# Editing a nanobody against ParB

The target is the chromosome partitioning protein ParB from Alphaproteobacteria.

Target sequence: MMNEVLVRLDEIYVPVKLRKTLDEAEIEKIAESVMAEEAQRPVQVRQGKGRYVLISGLNQLEAVRALGEDTIQALIVQARRT

Starting nanobody, numbered sequentially along the chain: QVQLQESGGGLVQAGGSLRLSCAASGRVEGVRAYGWFRQAPGTEREFVAAIVWDSDLTYYADSVKGRFTISIDKAKNTVYLQMNSLKPEDTAVYYCAAKKGGPLGGSTTYWGQGTQVTVSS

Predicted starting complex, target first:
Amino acid sequence: MMNEVLVRLDEIYVPVKLRKTLDEAEIEKIAESVMAEEAQRPVQVRQGKGRYVLISGLNQLEAVRALGEDTIQALIVQARRT
Amino acid sequence: QVQLQESGGGLVQAGGSLRLSCAASGRVEGVRAYGWFRQAPGTEREFVAAIVWDSDLTYYADSVKGRFTISIDKAKNTVYLQMNSLKPEDTAVYYCAAKKGGPLGGSTTYWGQGTQVTVSS
């Protein structure tokens, strides 16, 4: 069972490398889905120093931000495996 | 908790214009975005346009870009959809939507009852 939590957008750091995954057409479709209250995929974050670090879901994050939301559903994942 | 009342629908010839209004009332503090959706018989409801309260950013479905304009009068909590160059394909019931955030996060969408727009050829 994975734990989904609401995380504030200002607590999520977006690594520069993820910007290559931006797709404005996808952001628009996600924004439509959010407006329609359709189920949303959580973003994946890891615990960083002081903030969470985004692992995946930049288009989801940007759609939620564009709609003026303060929080987003997130799965907190492990940074390393042992 | 949020009530939405649409108006301005009606019958219009192709190429014509209509302006829809959506008056929001009730506990509207905290609404983050308003939008318009439409549904023709036998189809799924489709997105038309949205406007974000804080930033005034707008979004449009590809099928209406350049023809429809969403706007908001914040003092009246009223959202407008100016529809120009109407086509028979725009015939649908148009629904206003409001997306409101909660105090602990998350959000809820409120829907109006709809207003009929019919575009004749």

All structures and binding effects described here are inferred by computation, not observed in experiments.

## The CDR1 and CDR2 surface

What does S55->I, in the binder's CDR2, do to the starting design?

Prediction: The candidate scores below the start, which remains the baseline. S55 has no steady target contact, and with isoleucine the model cannot place the binder reliably. No lost contact explains this, though a branched, greasy side chain may suit the loop poorly.

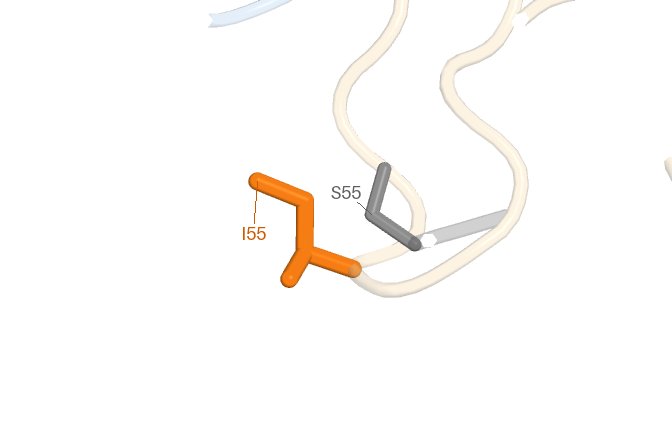
S55->I is shown with no target residue close enough to draw; close-ups colour the old side chain gray, the new one orange and target residues blue. The close-ups each come from a single predicted structure, whose polar contacts are dashed; a bond that most other predictions lack is treated as absent in the text.

How does G35->W, in CDR1, fare?

Prediction: It is less likely to bind, by the model, and is dropped. The binder's G35 only grazes target M35, and tryptophan leaves the binding mode uncertain. There is probably no room for so large a ring.

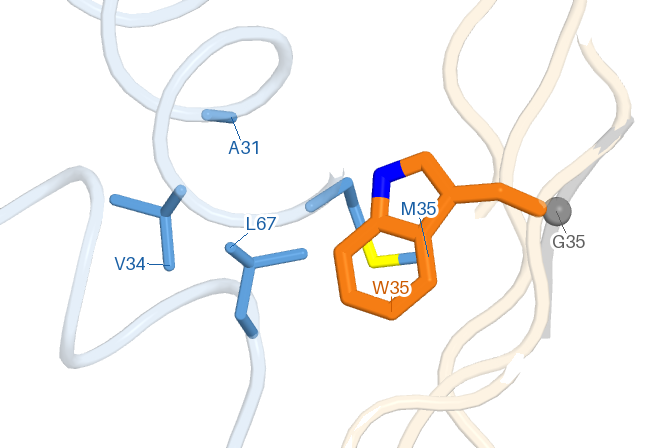
G35->W is overlaid on the earlier pose beside target A31, V34, M35 and L67.

Does Y59->M, in CDR2, change the picture?

Prediction: The score is about level, so the baseline stays. Tyrosine brushes target A66, whereas methionine rests against target L67, and binder G106 gains a backbone hydrogen bond to target T71. These additions bring no clear benefit.

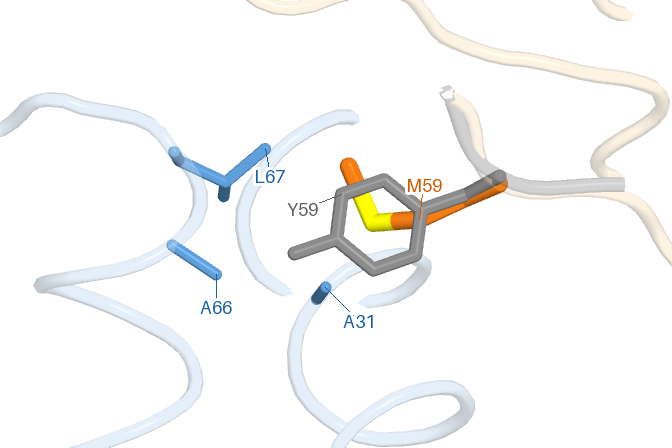
Y59->M is shown with target A31, A66 and L67.

What about Y59->L?

Prediction: This candidate also ties with the baseline and is set aside. Leucine meets target A31, binder L57 settles against target A66, and the same backbone bond to T71 appears. At this stage, the position seems to accept several hydrophobic shapes.

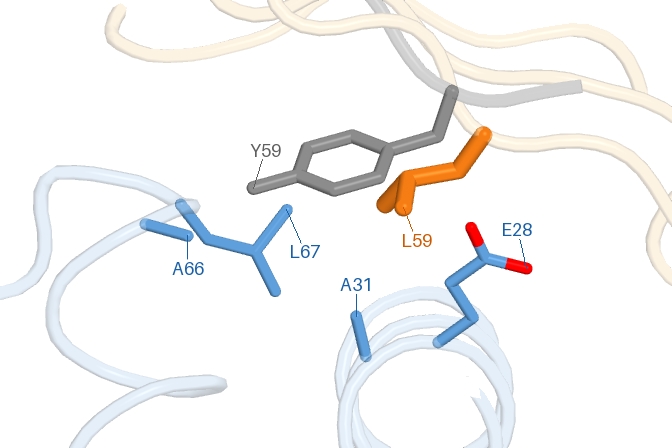
Y59->L is shown with target E28, A31, A66 and L67.

## Around target residues A66 to E69

What follows from R32->N in CDR1 together with S107->T in CDR3?

Prediction: The pair is expected to enhance affinity, and both edits enter the baseline. R32 forms salt bridges with target E69 and D70; the shorter asparagine gives these up, hydrogen-bonds to the backbone of target G68 and lies against G68 and E69. Binder position 107 exchanges a hydrogen bond to E69 for nonbonded packing.

Elsewhere, binder F47 and Y59 reach target M35 and L67 respectively, and the backbone bond to target T71 forms. Binder K99 loses its contacts with target V34, and T109 its backbone bond to target E37. A close fit may matter more here than exposed charge pairs, but neither edit can be credited alone.

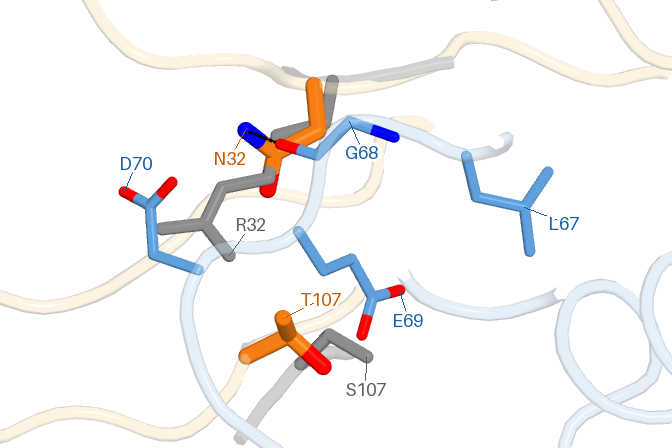
R32->N and S107->T are shown with target L67, G68, E69 and D70.

What happens with V52->G, in CDR2?

Prediction: The candidate is superior by the score and becomes the baseline. Valine presses on target L67, while glycine only skims A66 and L67. Binder A33 now covers L67, and binder S55 contacts target A66 and hydrogen-bonds to its backbone. The binder's F47 contact with M35, T107 contact with E69 and backbone bond to T71 disappear. Removing the side chain plausibly lets the neighbours settle onto this helix end.

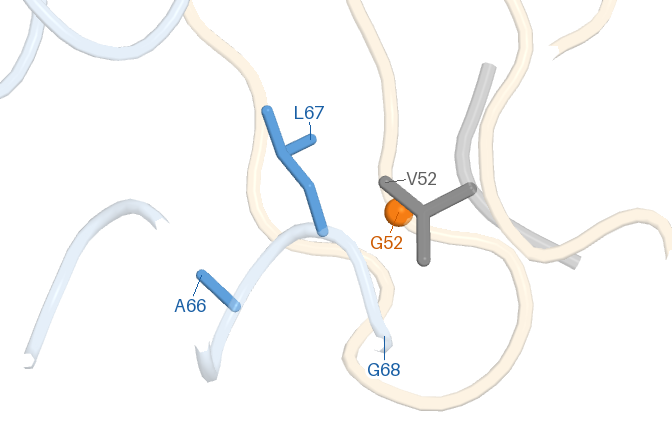
V52->G is shown with target A66, L67 and G68.

How does the neighbouring edit I51->Y compare?

Prediction: Expected affinity is essentially unchanged, and I51 stays. Both side chains have only marginal contact with target L67, so the ring adds nothing evident to the interface.

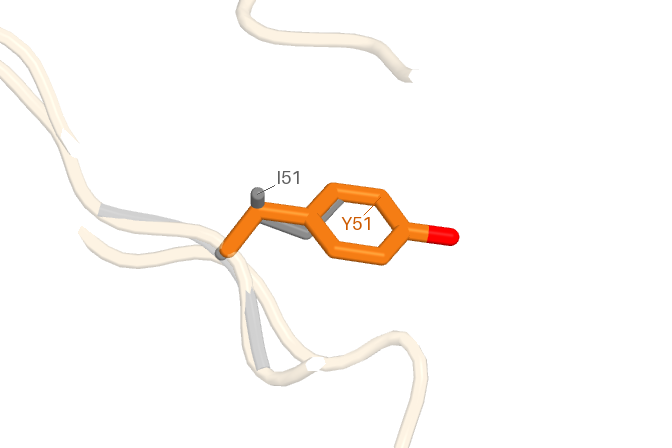
I51->Y is shown with no target residue near enough to draw.

## Around target residues V34 to E37

What is the effect of Y34->K, in CDR1?

Prediction: It scores below the baseline and is discarded. Either residue hardly reaches target M35, yet two hydrogen bonds to the target backbone vanish: binder K99 to L67, and binder T109 to M35. The aromatic ring may brace the binder's loops in a way that flexible, charged lysine cannot.

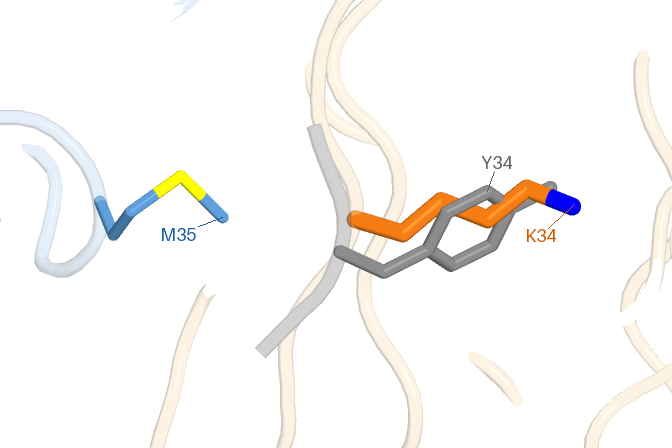
Y34->K is shown with target M35.

Where does T108->R, in CDR3, leave the design?

Prediction: By the model, it is more likely to bind, and the edit is carried forward. Threonine and arginine both sit at the fringe of target E37, so the contacts do not explain the gain. A positive charge near this acidic surface could help, although no salt bridge appears.

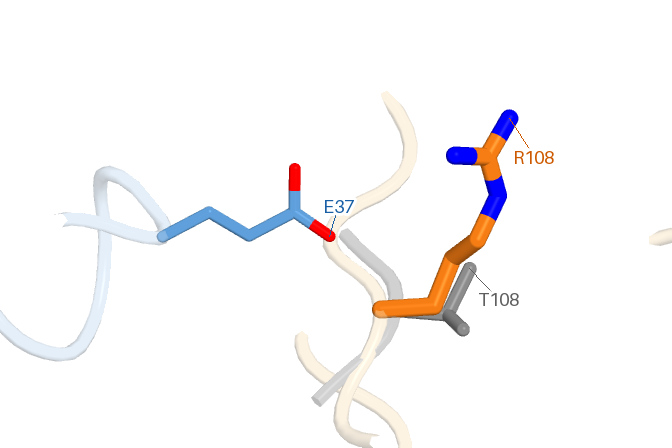
T108->R is shown with target E37.

How does K99->L, in CDR3, perform?

Prediction: The edit is expected to reduce affinity, so K99 stays. Lysine lays its carbon chain against target V34, M35 and L67, while its amine hydrogen-bonds to the L67 backbone and pairs with target E69. Leucine touches all four residues but makes neither polar interaction.

Binder T107 regains contact with E69, but binder N32 loses its bond to target G68 and A33 its contact with M35. The site appears to need both a hydrophobic stem and a charged tip.

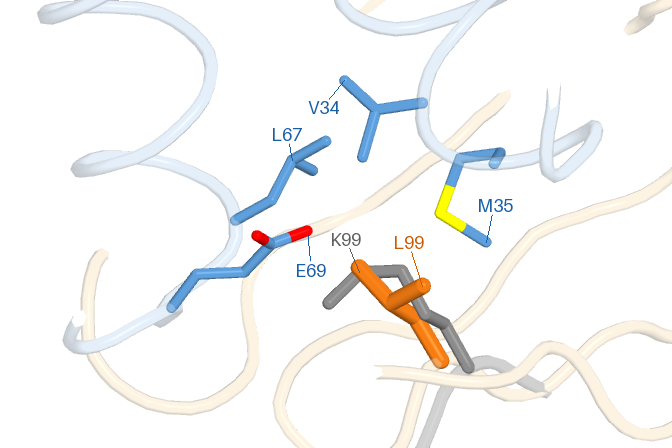
K99->L is shown with target V34, M35, L67 and E69.

And T109->V, further along CDR3?

Prediction: This candidate scores above the baseline and replaces it. Valine resembles threonine in shape and keeps both the packing and the backbone hydrogen bond with target E37. The bond to the target's M35 backbone goes, as do the contacts of binder A33 and A50 with M35. The hydroxyl seems dispensable, but these losses do not explain an improvement.

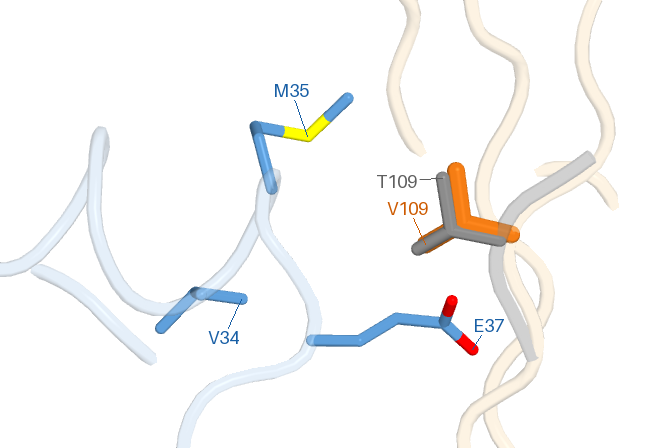
T109->V is shown with target V34, M35 and E37.

With V109 in place, what does K99->L do?

Prediction: It is far inferior by the score and is rejected. Lysine makes the same contacts as before, but with leucine no dependable binding arrangement emerges. This supports the inference that the lysine's polar interactions help anchor the binder.

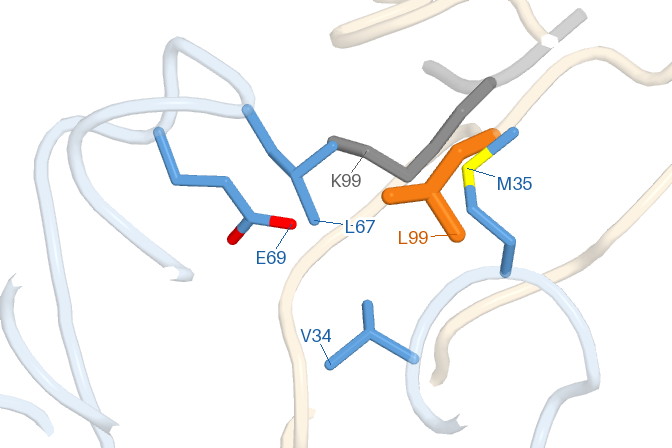
K99->L is shown in the V109 background with target V34, M35, L67 and E69.

## Across the three binder loops

What does a methyl group do in CDR2, through G52->A?

Prediction: The candidate is much less likely to bind, by the model, and glycine stays. Alanine, like glycine, only skims target A66 and L67. However, binder A33, S55 and Y59 lose their packing on target L67, A66 and I27 respectively, while binder A50 regains target M35. Even a methyl may disturb the close seating of these loops.

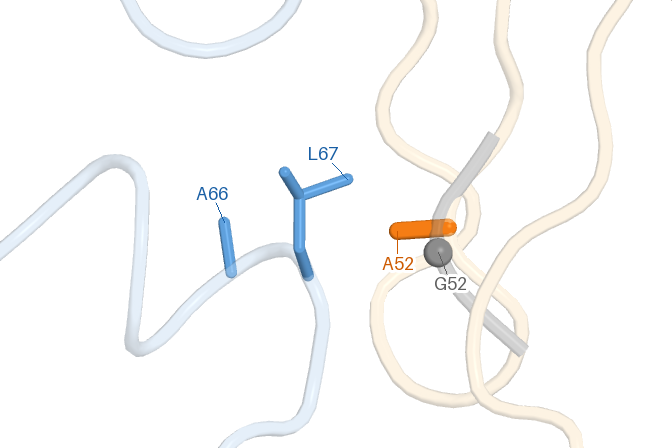
G52->A is shown with target A66 and L67.

How do Y34->M in CDR1 and K99->L in CDR3 behave together?

Prediction: They score far below the baseline, and neither is kept. The pair replaces the tyrosine near target M35 and the lysine that bonds to target L67 and E69, and the predicted complex becomes unreliable. Since K99->L does this alone, the methionine's own effect is unknown.

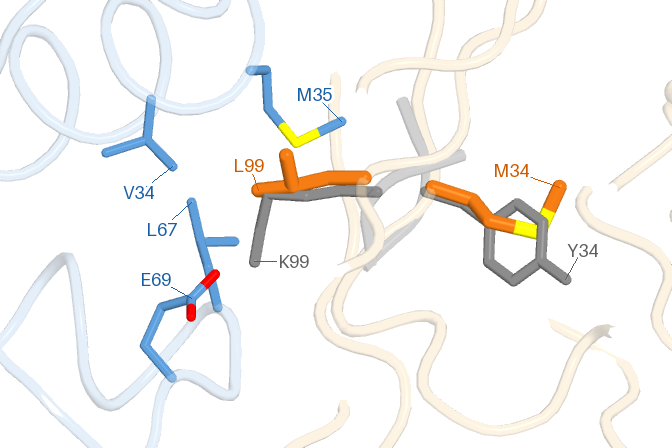
Y34->M and K99->L are overlaid on the earlier pose with target V34, M35, L67 and E69.

What does G52->T do in CDR2?

Prediction: A large reduction in affinity is expected, leaving the baseline as it is. With threonine in place of the glycine beside target A66 and L67, the model finds no convincing placement. Valine, alanine and threonine all trail glycine, suggesting a need for space or for glycine's backbone freedom.

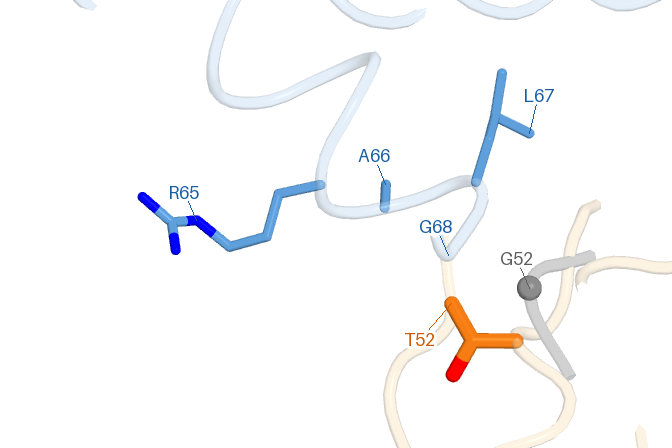
G52->T is shown with target R65, A66, L67 and G68.

Does G106->T, in CDR3, matter?

Prediction: The score hardly moves, and the edit is not adopted. Neither residue holds a lasting target contact, which probably explains why this glycine is replaceable.

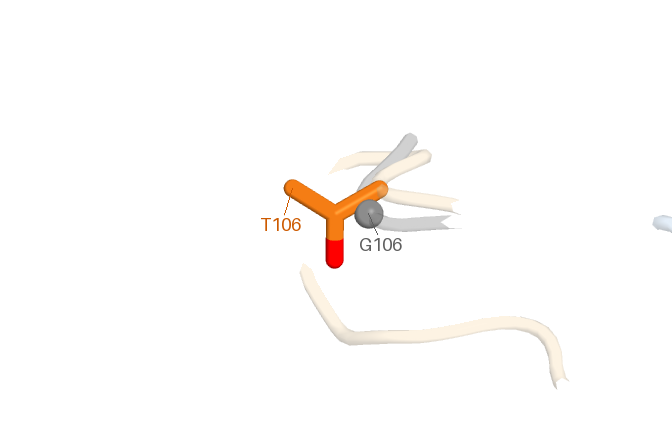
G106->T is shown with no target residue within drawing range.

What comes of Y59->W, in CDR2?

Prediction: The candidate is markedly inferior by the score, so tyrosine remains. By now binder Y59 spans target I27, E28, A31, A66 and L67. Tryptophan keeps all but I27, while binder A33 loses its packing on L67 and K99 its bond to the L67 backbone. Binder W111 gains a hydrogen bond to target E37. Given the earlier tolerance of methionine and leucine, excess bulk is a plausible cause.

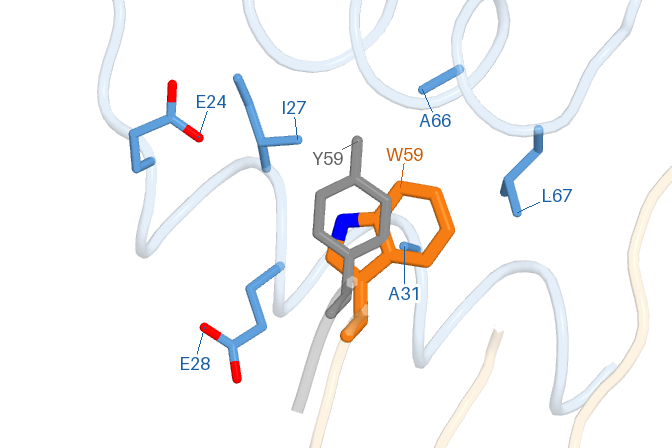
Y59->W is shown with target E24, I27, E28, A31, A66 and L67.

How does L104->D, in CDR3, compare?

Prediction: It is about as likely to bind, by the model, and L104 stays. Both residues only brush target L6, so even a switch from hydrophobic to acidic seems to matter little.

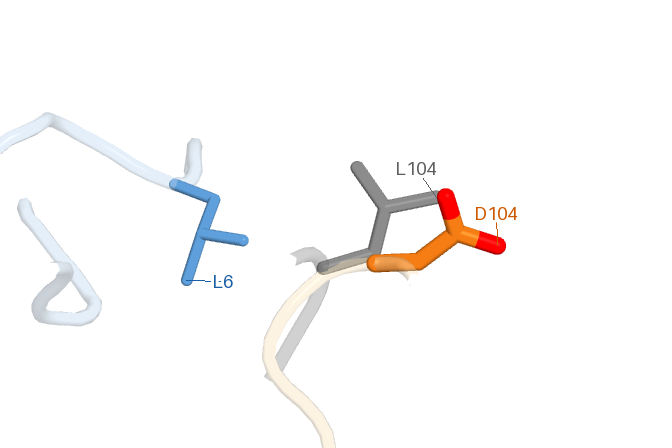
L104->D is shown with target L6.

What results from combining K99->L and T107->S in CDR3?

Prediction: The combination scores well below the baseline, by a large margin, and is dropped. T107 only grazes target E37 and E69, whereas serine hydrogen-bonds to E69. Leucine keeps target M35 and L67 but loses V34 and both of lysine's polar interactions. The binder shifts, and its N32 loses the bond to target G68. Serine does not make up for the missing lysine.

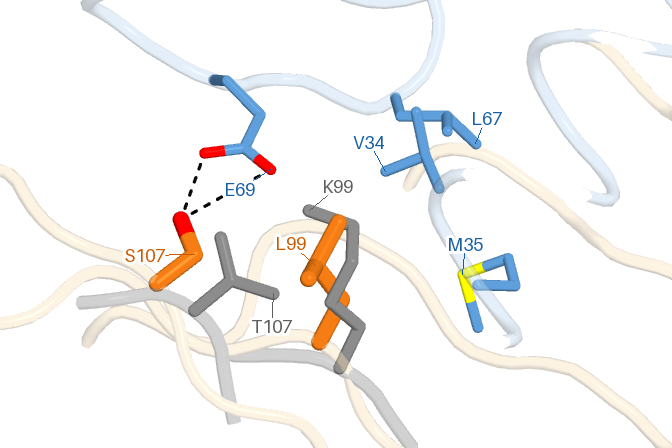
K99->L and T107->S are shown with target V34, M35, L67 and E69.

## The whole interface

The best design carries R32->N, V52->G, S107->T, T108->R and T109->V. It scores far above the start, and its interface is predicted with confidence.

Final sequence: QVQLQESGGGLVQAGGSLRLSCAASGRVEGVNAYGWFRQAPGTEREFVAAIGWDSDLTYYADSVKGRFTISIDKAKNTVYLQMNSLKPEDTAVYYCAAKKGGPLGGTRVYWGQGTQVTVSS

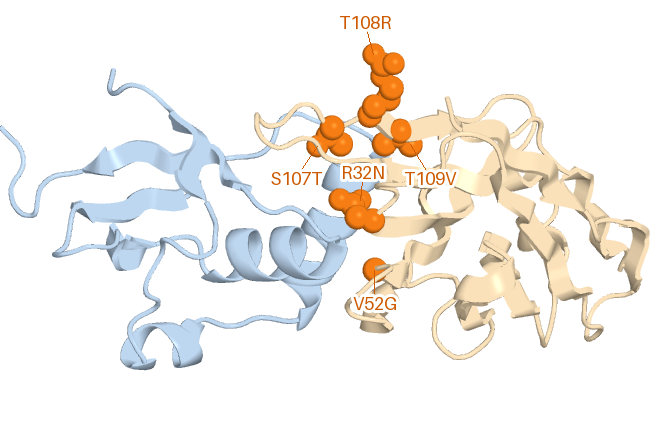
The final complex shows the target in pale blue and the binder in pale orange, with side chains that differ from the start as orange spheres.

The predictions favor a binder that fits closely over the target's two helical patches, I27 to A36 and A66 to L67, and bonds to the exposed backbone from A66 to G68. Binder position 99 needs lysine's combination of a carbon chain for target V34, M35 and L67 and a charged tip for the L67 backbone and E69. Binder Y59 bridges both patches. Glycine at 52 appears to let small binder residues, A33 and S55, reach the target, with L57 alongside. Binder N32 bonds to target G68, although its benefit is seen only together with T107.

Near target E37, the model prefers valine at binder position 109 and arginine at 108, for reasons the contacts leave open. In the binder's framework, F37 covers target M35 and A36, F47 rests on target E32, and K65 pairs with target E28 despite the like charge of binder D62 nearby; none of these positions is tested by an edit.

The predictions argue against a side chain at binder position 52, tryptophan at 35 or 59, isoleucine at 55, lysine at 34 and leucine at 99. The edits tried at 51, 104 and 106, which have little or no target contact, make little difference.